The starting design is a 79-residue minibinder modelled against a glycosyltransferase 2-like domain-containing protein from Serratia. Its first strand pairs with a target strand, and its first two helices lie against mostly hydrophobic surface on either side.

Target sequence: MNDFESNVTVAAAIIVKNEERCIARCIDSLLPLFQEIIVVDTGSTDNTLKILNGYLADGVKIFHTEWEDSFSKPRNLAISKSISNYIFLLMQMNMLFLQSMKFQRYL

Starting binder sequence: ESLMEEVKRNGVKVVILERKKKYVIFEVTLYRDGESKTKVFRVKYKDIQKFLYMVIEVYEGEVDLSKPDPEEYGVEILN

The predicted pose of the binder on its target:
């Protein structure tokens, strides 16, 4: 058992828009793997937000920003809200890309 | 400009290939210096945090993706 379990070093972040059909299954797949899960909604108009609000009790952090034809703004928002040193960005239901806070600090 | 293009210059992709009751199968691809290397791992749920730490160390260049210590990281290499 690690003595530092209270300090989360790795988060999962989901950037979402109009994914009512798959967002619940997506979050359910991440909950047993990650202790910090951040979702950034970029302007959903379907039931995505209603579904997301059901995960607040599981500790999922939910934020909103407008989509500006780039992942930079929602990614930076997720990074700014995370207490972790590294973030895996979920791009598709089962695909994660590692992002290092080290790169953000030096860029 | 896409995130995929950014990762392919220098980064790590993790794909959840299969999730079973006792374990998860992950595909990890390291992109570095115009090349890529891919390995597939079986990881028990109790070892997920060790596996994620291994992925970080692979990204940082401290661990060779093709031969991580199975006991240290709780992984089983499937390929």

Binder residues Val12, Val14 and Ile16 make backbone hydrogen bonds to target Leu98, Leu96 and Asn94. The first helix covers target Met91 and Phe97, and the second covers target Leu33, Phe34 and Phe88. All structures and binding outcomes here are predictions, with no measurements behind them. Each design is compared with the parent sequence, the best one up to that point.

In the first design, Arg19→Phe is predicted to diminish binding. The arginine hydrogen-bonds to the backbone of target Asp28 and Ser29. Phenylalanine rests against target Ser29 and Leu33 but cannot donate those bonds, which may explain the cost.

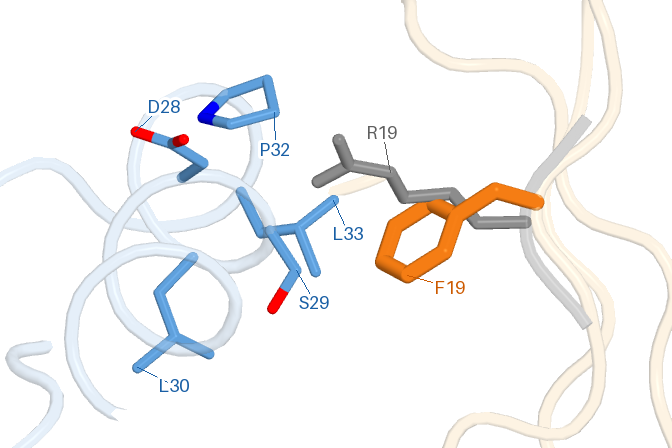
Arg19→Phe near target Asp28, Ser29 and Leu33, with the old side chain gray, the new one orange and target residues blue. Only one of the repeated predictions is pictured each time, with dashes for its possible hydrogen bonds; the text follows the consensus of the predictions, so the two can differ.

Val12→Tyr with Val55→Leu is computed to be unfavorable. In the parent sequence, Val12 pairs with the backbone of target Leu98 and Val55 touches target Phe88. The larger residues may crowd the interface, but the design has no reliable pose to confirm this.

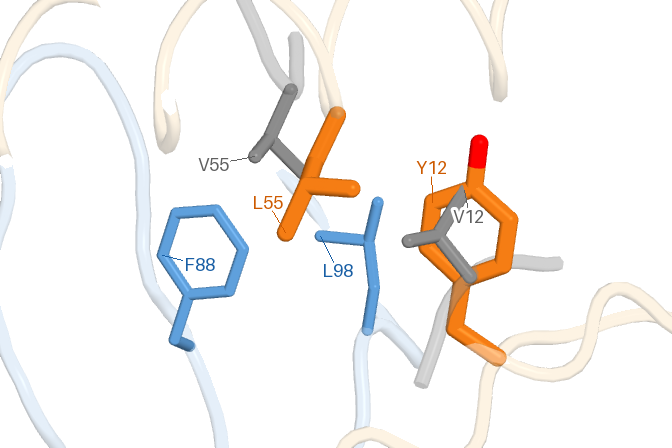
Val12→Tyr and Val55→Leu beside target Phe88 and Leu98.

Predicted binding diminishes with Glu6→Asp and Tyr45→Trp. Glu6 forms a salt bridge with target Arg75, and Tyr45 lies on target Pro32 and Leu33. Aspartate has less reach and tryptophan needs more room, though without a dependable model neither can be blamed.

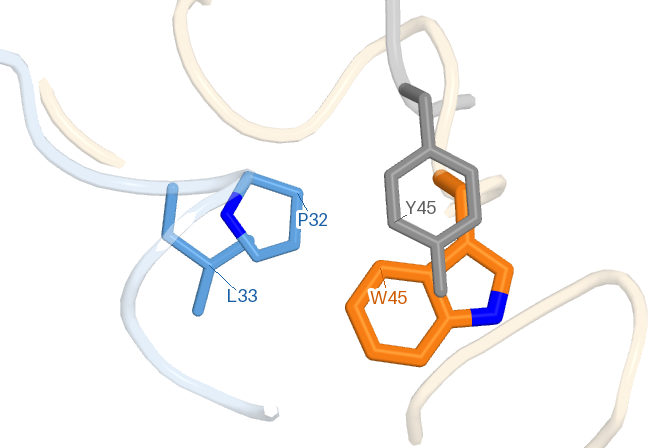
Tyr45→Trp next to target Pro32 and Leu33.

Arg19→Lys plus Val55→Phe is computed to be unfavorable, and its placement on the target is uncertain. Lysine keeps the charge but lacks the branched hydrogen-bonding group that arginine offers target Asp28 and Ser29. Phenylalanine may be too bulky against target Phe88.

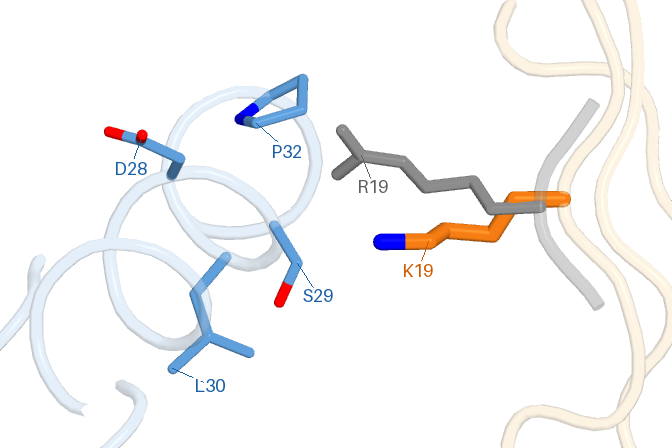
Arg19→Lys near target Asp28 and Ser29.

Val24→Lys and Glu60→Lys leave predicted binding about the same, and are not kept. Val24 only grazes target Leu33, and its replacement finds no lasting contact. Lys60 gives up the glutamate's hydrogen bond to target Tyr86, suggesting that this bond is dispensable or is offset by shifts elsewhere.

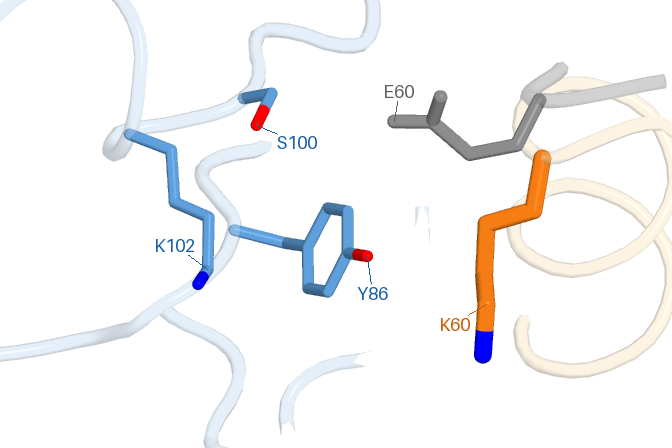
Glu60→Lys beside target Tyr86.

Val7→Leu with Glu57→Lys is predicted to boost binding. Valine touches target Phe97, while the longer leucine also reaches Met91, and binder Met4, Lys8 and Tyr31 gain contacts on the same patch. Position 57 has no consistent partner before or after. Fuller hydrophobic packing is a plausible cause, but the edits are not separated, and both enter the parent sequence.

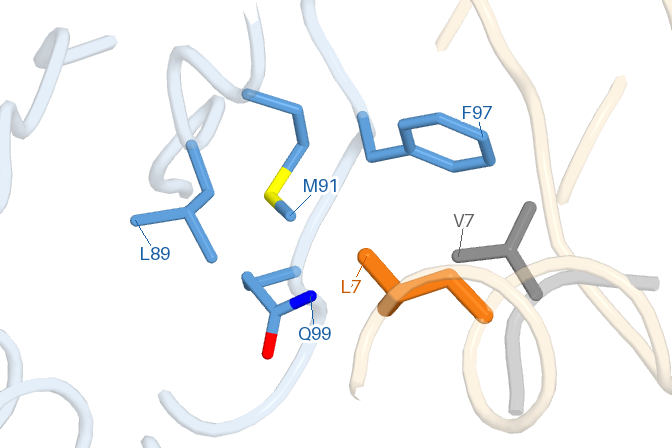
Val7→Leu among target Leu89, Met91 and Phe97.

The pair Ile16→Thr and Ile56→Lys is computed to be strongly unfavorable. Thr16 keeps the backbone pairing with target Asn94 but loses the isoleucine's contact with Leu33. Lys56 stays on target Tyr86 and trades Leu98 for Val8, bringing a charge into nonpolar surroundings. Either loss of hydrophobic character could be responsible.

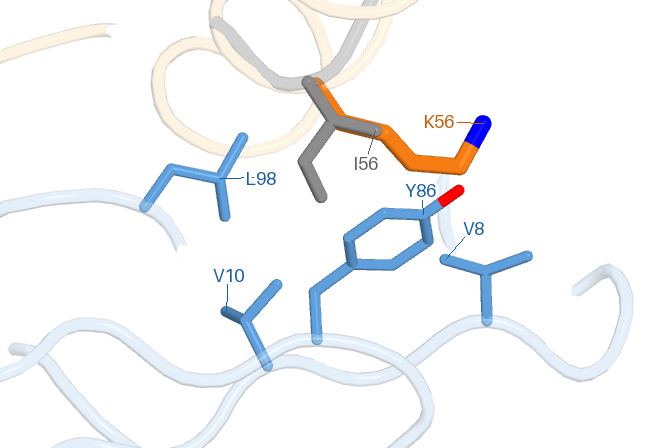
Ile56→Lys near target Val8, Tyr86 and Leu98.

For Gln49→Tyr with Ile56→Leu, binding is predicted to diminish. Tyrosine exchanges the glutamine's hydrogen bond to the backbone of target Leu33 for packing against Phe4, Val10 and Gln35. Leu56 touches target Tyr86 and Leu98 just as isoleucine does. The missing bond or a subtler misfit may outweigh the added surface.

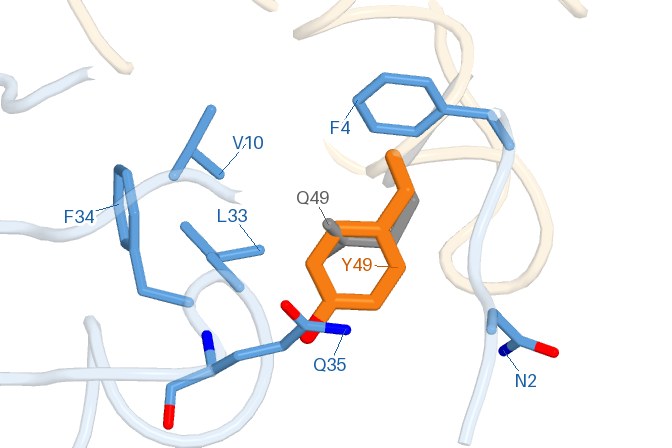
Gln49→Tyr near target Phe4, Val10, Leu33 and Gln35.

Tyr53→Ile together with Tyr59→Arg is computed to be favorable, and both edits are carried forward. Ile53 only brushes target Val8, on which the tyrosine rests, and Arg59 keeps target Leu98 while losing Ser100. Binder Val12 now packs against Leu98 as well, but the contacts do not clearly explain the gain.

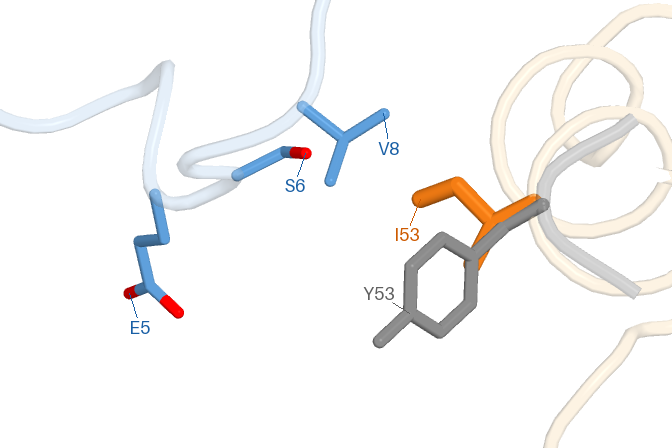
Tyr53→Ile near target Glu5, Ser6 and Val8.

Val15→Tyr with Arg19→Leu is predicted to diminish binding sharply. In the parent sequence these residues touch target Met95 and Ser29, respectively. The edits add bulk to the paired strand and remove a polar group just beyond it, but no trustworthy pose shows which matters.

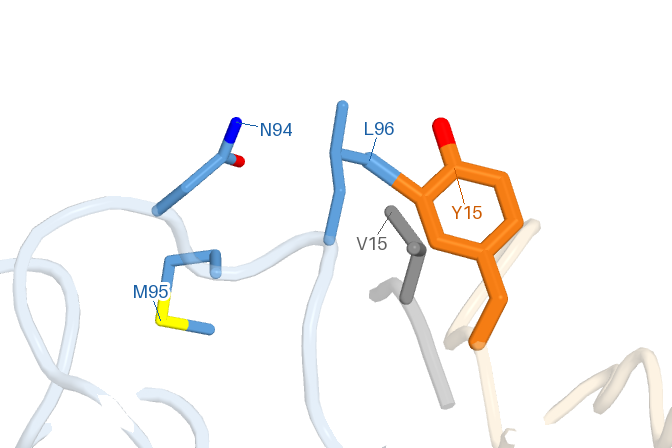
Val15→Tyr beside target Asn94, Met95 and Leu96.

The next design, Lys13→Trp and Val15→Trp, is computed to be unfavorable. Both rings keep the earlier contacts, with Trp13 adding target Met91 and Trp15 adding Gln92. However, binder Leu3 and Met4 lose packing, and Glu6 loses its salt bridge to target Arg75. The rings may be displacing the first helix.

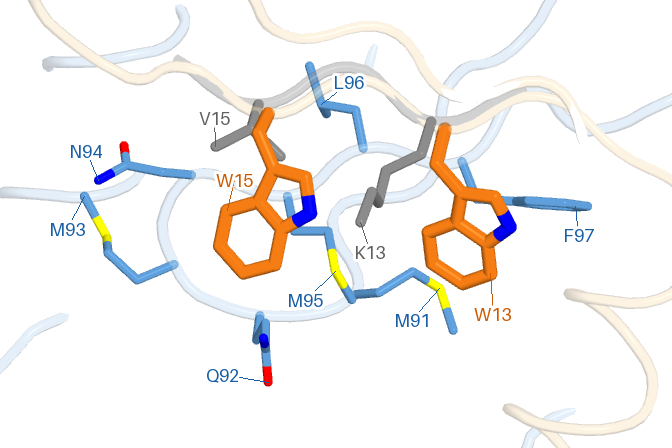
Lys13→Trp and Val15→Trp near target Met91, Gln92, Met95 and Phe97.

On its own, Lys13→Glu is predicted to diminish binding. Glutamate touches target Met95 and Phe97 just as lysine does, so the contacts give no explanation. Lysine's long chain and positive tip may suit this spot better.

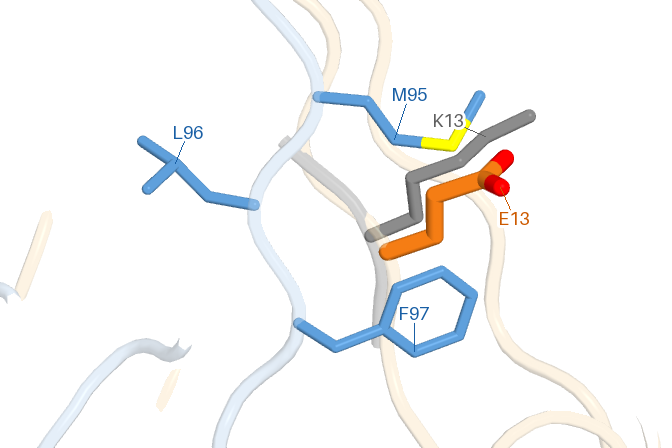
Lys13→Glu against target Met95 and Phe97.

The single edit Leu52→Val is computed to be highly unfavorable. Leucine spans target Val10, Phe34 and Phe88, whereas the shorter valine no longer reaches Phe34. Binder Val12 also loses its packing on target Leu98. A gap in this hydrophobic cluster is the likely cost.

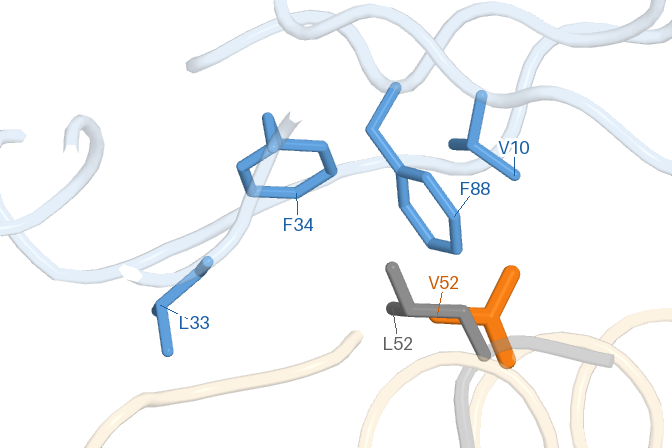
Leu52→Val among target Val10, Phe34 and Phe88.

Binding is predicted to diminish with Leu7→Met and Val15→Gly. Leu7 here covers target Leu89, Met91 and Phe97, while methionine retains only Phe97. Glycine gives up target Met95 and may loosen the strand, and binder Ile16 and Phe26 both come away from target Leu33. Either edit could contribute.

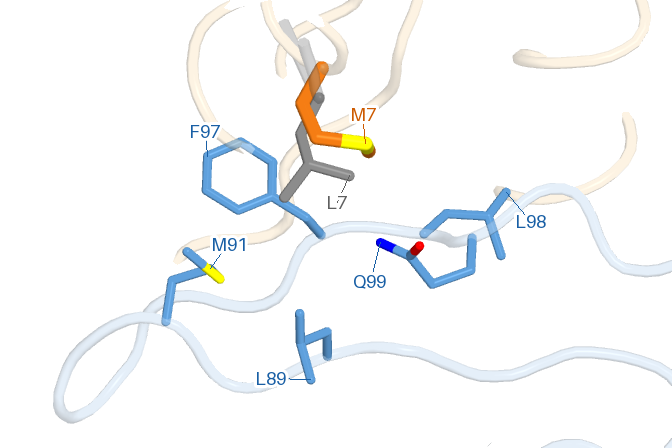
Leu7→Met near target Leu89, Met91 and Phe97.

Ile16→Asn alone is computed to be strongly unfavorable, leaving no convincing pose. Isoleucine packs against target Leu33 and Asn94 while its backbone pairs with Asn94. Together with the earlier threonine design, this suggests that the position needs a nonpolar side chain as well as its backbone bonding.

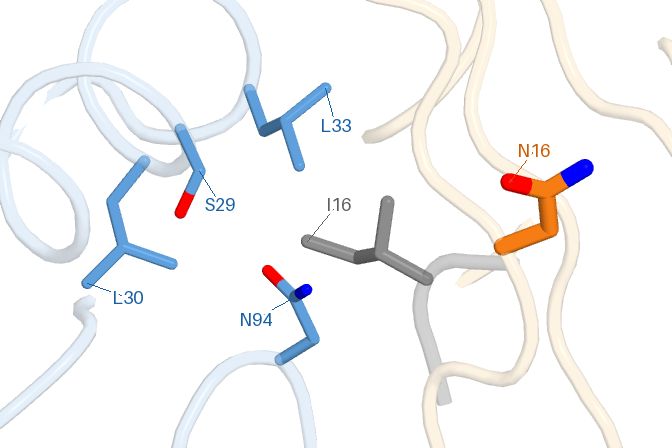
Ile16→Asn laid onto the earlier design's pose, near target Leu33 and Asn94.

Val14→Phe is predicted to boost binding and joins the parent sequence. Valine contributes only backbone pairing with target Leu96. Phenylalanine preserves this and packs against target Phe34, Phe88 and Leu96, while the first helix rearranges some contacts. The ring probably fills spare room in the cluster that binder Leu52 also touches.

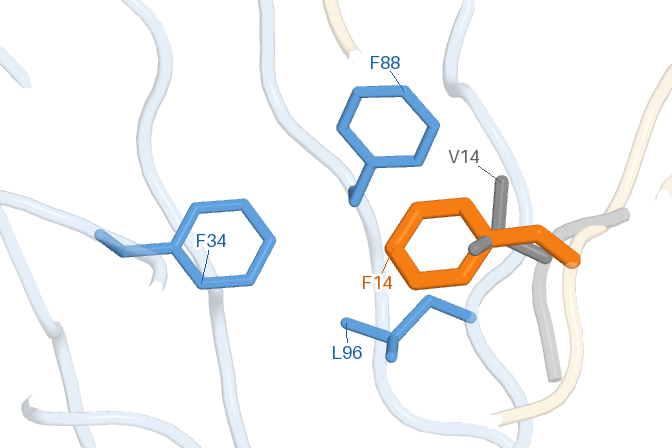
Val14→Phe among target Phe34, Phe88 and Leu96.

Leu3→Ile combined with Ile48→Asn is computed to be unfavorable. Ile3 keeps target Phe71 and Leu89 and adds Met91 and Phe97. Asn48 still touches target Leu33 and gains a hydrogen bond to the backbone of Pro32. Despite these gains, a polar amide on Leu33 or a β-branched residue in the first helix may be costly.

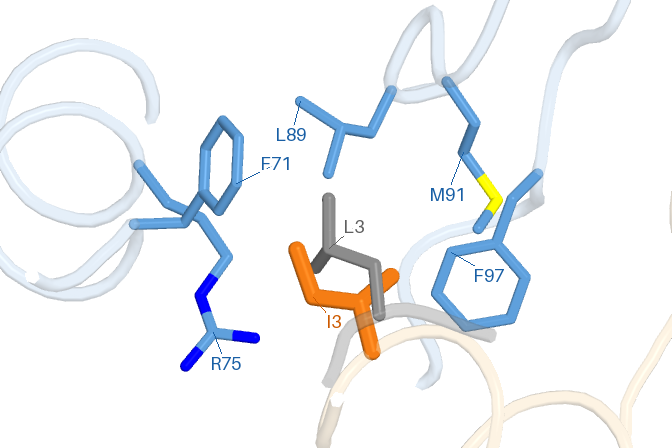
Leu3→Ile near target Phe71, Leu89, Met91 and Phe97.

Lys13→Leu is predicted to diminish binding. Lysine now touches only target Met95, and leucine adds Phe97, but binder Leu7 loses target Met91. With the tryptophan and glutamate designs, this suggests that neither extra hydrophobic surface nor a reversed charge improves on lysine.

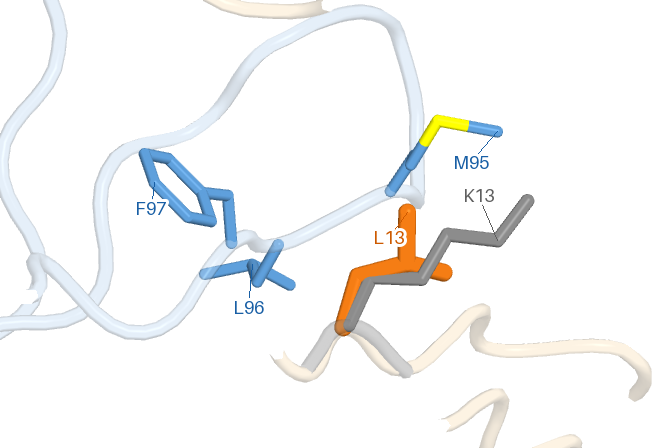
Lys13→Leu beside target Met95 and Phe97.

Val15→Thr with Glu72→Lys is computed to be roughly neutral and is not adopted. Threonine, similar in shape to valine, shifts its contact from target Met95 to Asn94. Lys72 removes a like-charge pairing with target Glu5 but hardly contacts that residue. The effects may be small or may cancel.

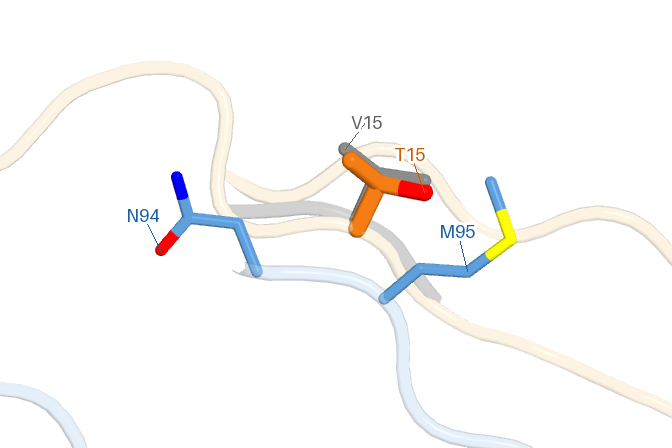
Val15→Thr beside target Asn94 and Met95.

The best design overall carries Val7→Leu, Val14→Phe, Tyr53→Ile, Glu57→Lys and Tyr59→Arg. It is predicted to bind far better than the starting design, with a confidently modelled interface in which binder Lys57 forms a salt bridge to target Glu5.

Final binder sequence: ESLMEELKRNGVKFVILERKKKYVIFEVTLYRDGESKTKVFRVKYKDIQKFLIMVIKVREGEVDLSKPDPEEYGVEILN

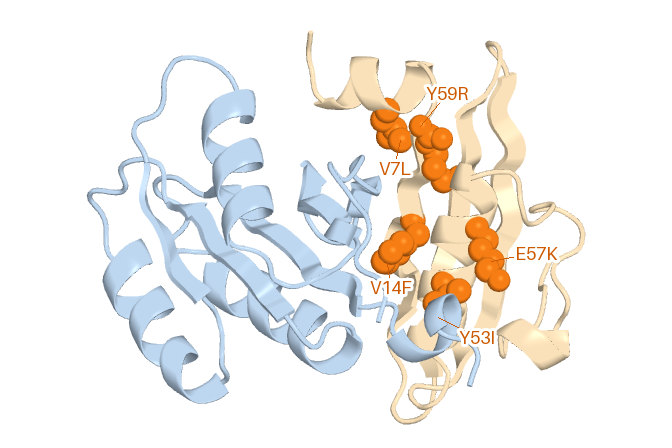
The whole final complex, with the target pale blue, the binder pale orange and side chains that differ from the start as orange spheres.

For this target, the predictions favor a binder strand paired with target Asn94, Leu96 and Leu98, flanked by well-fitted hydrophobic side chains. The clearest preferences are an aromatic ring at binder position 14 and a leucine at 52, both against target Phe34 and Phe88, and an isoleucine at 16 against target Leu33. Leucine at binder position 7, over target Met91 and Phe97, also appears useful, as do Ile53, Lys57 and Arg59, though each arrives in a paired edit.

The predictions also favor keeping binder Lys13 and Arg19 and, less certainly, a small β-branched residue at 15 and the Glu6 salt bridge to target Arg75. They weigh against shortening binder Leu52 or making Ile16 polar. Paired edits further caution against added bulk at binder positions 12, 15 and 55 and polar residues at 48 and 56. Extra contacts alone do not ensure better predicted binding, especially when they come at the expense of a hydrogen bond or neighboring packing.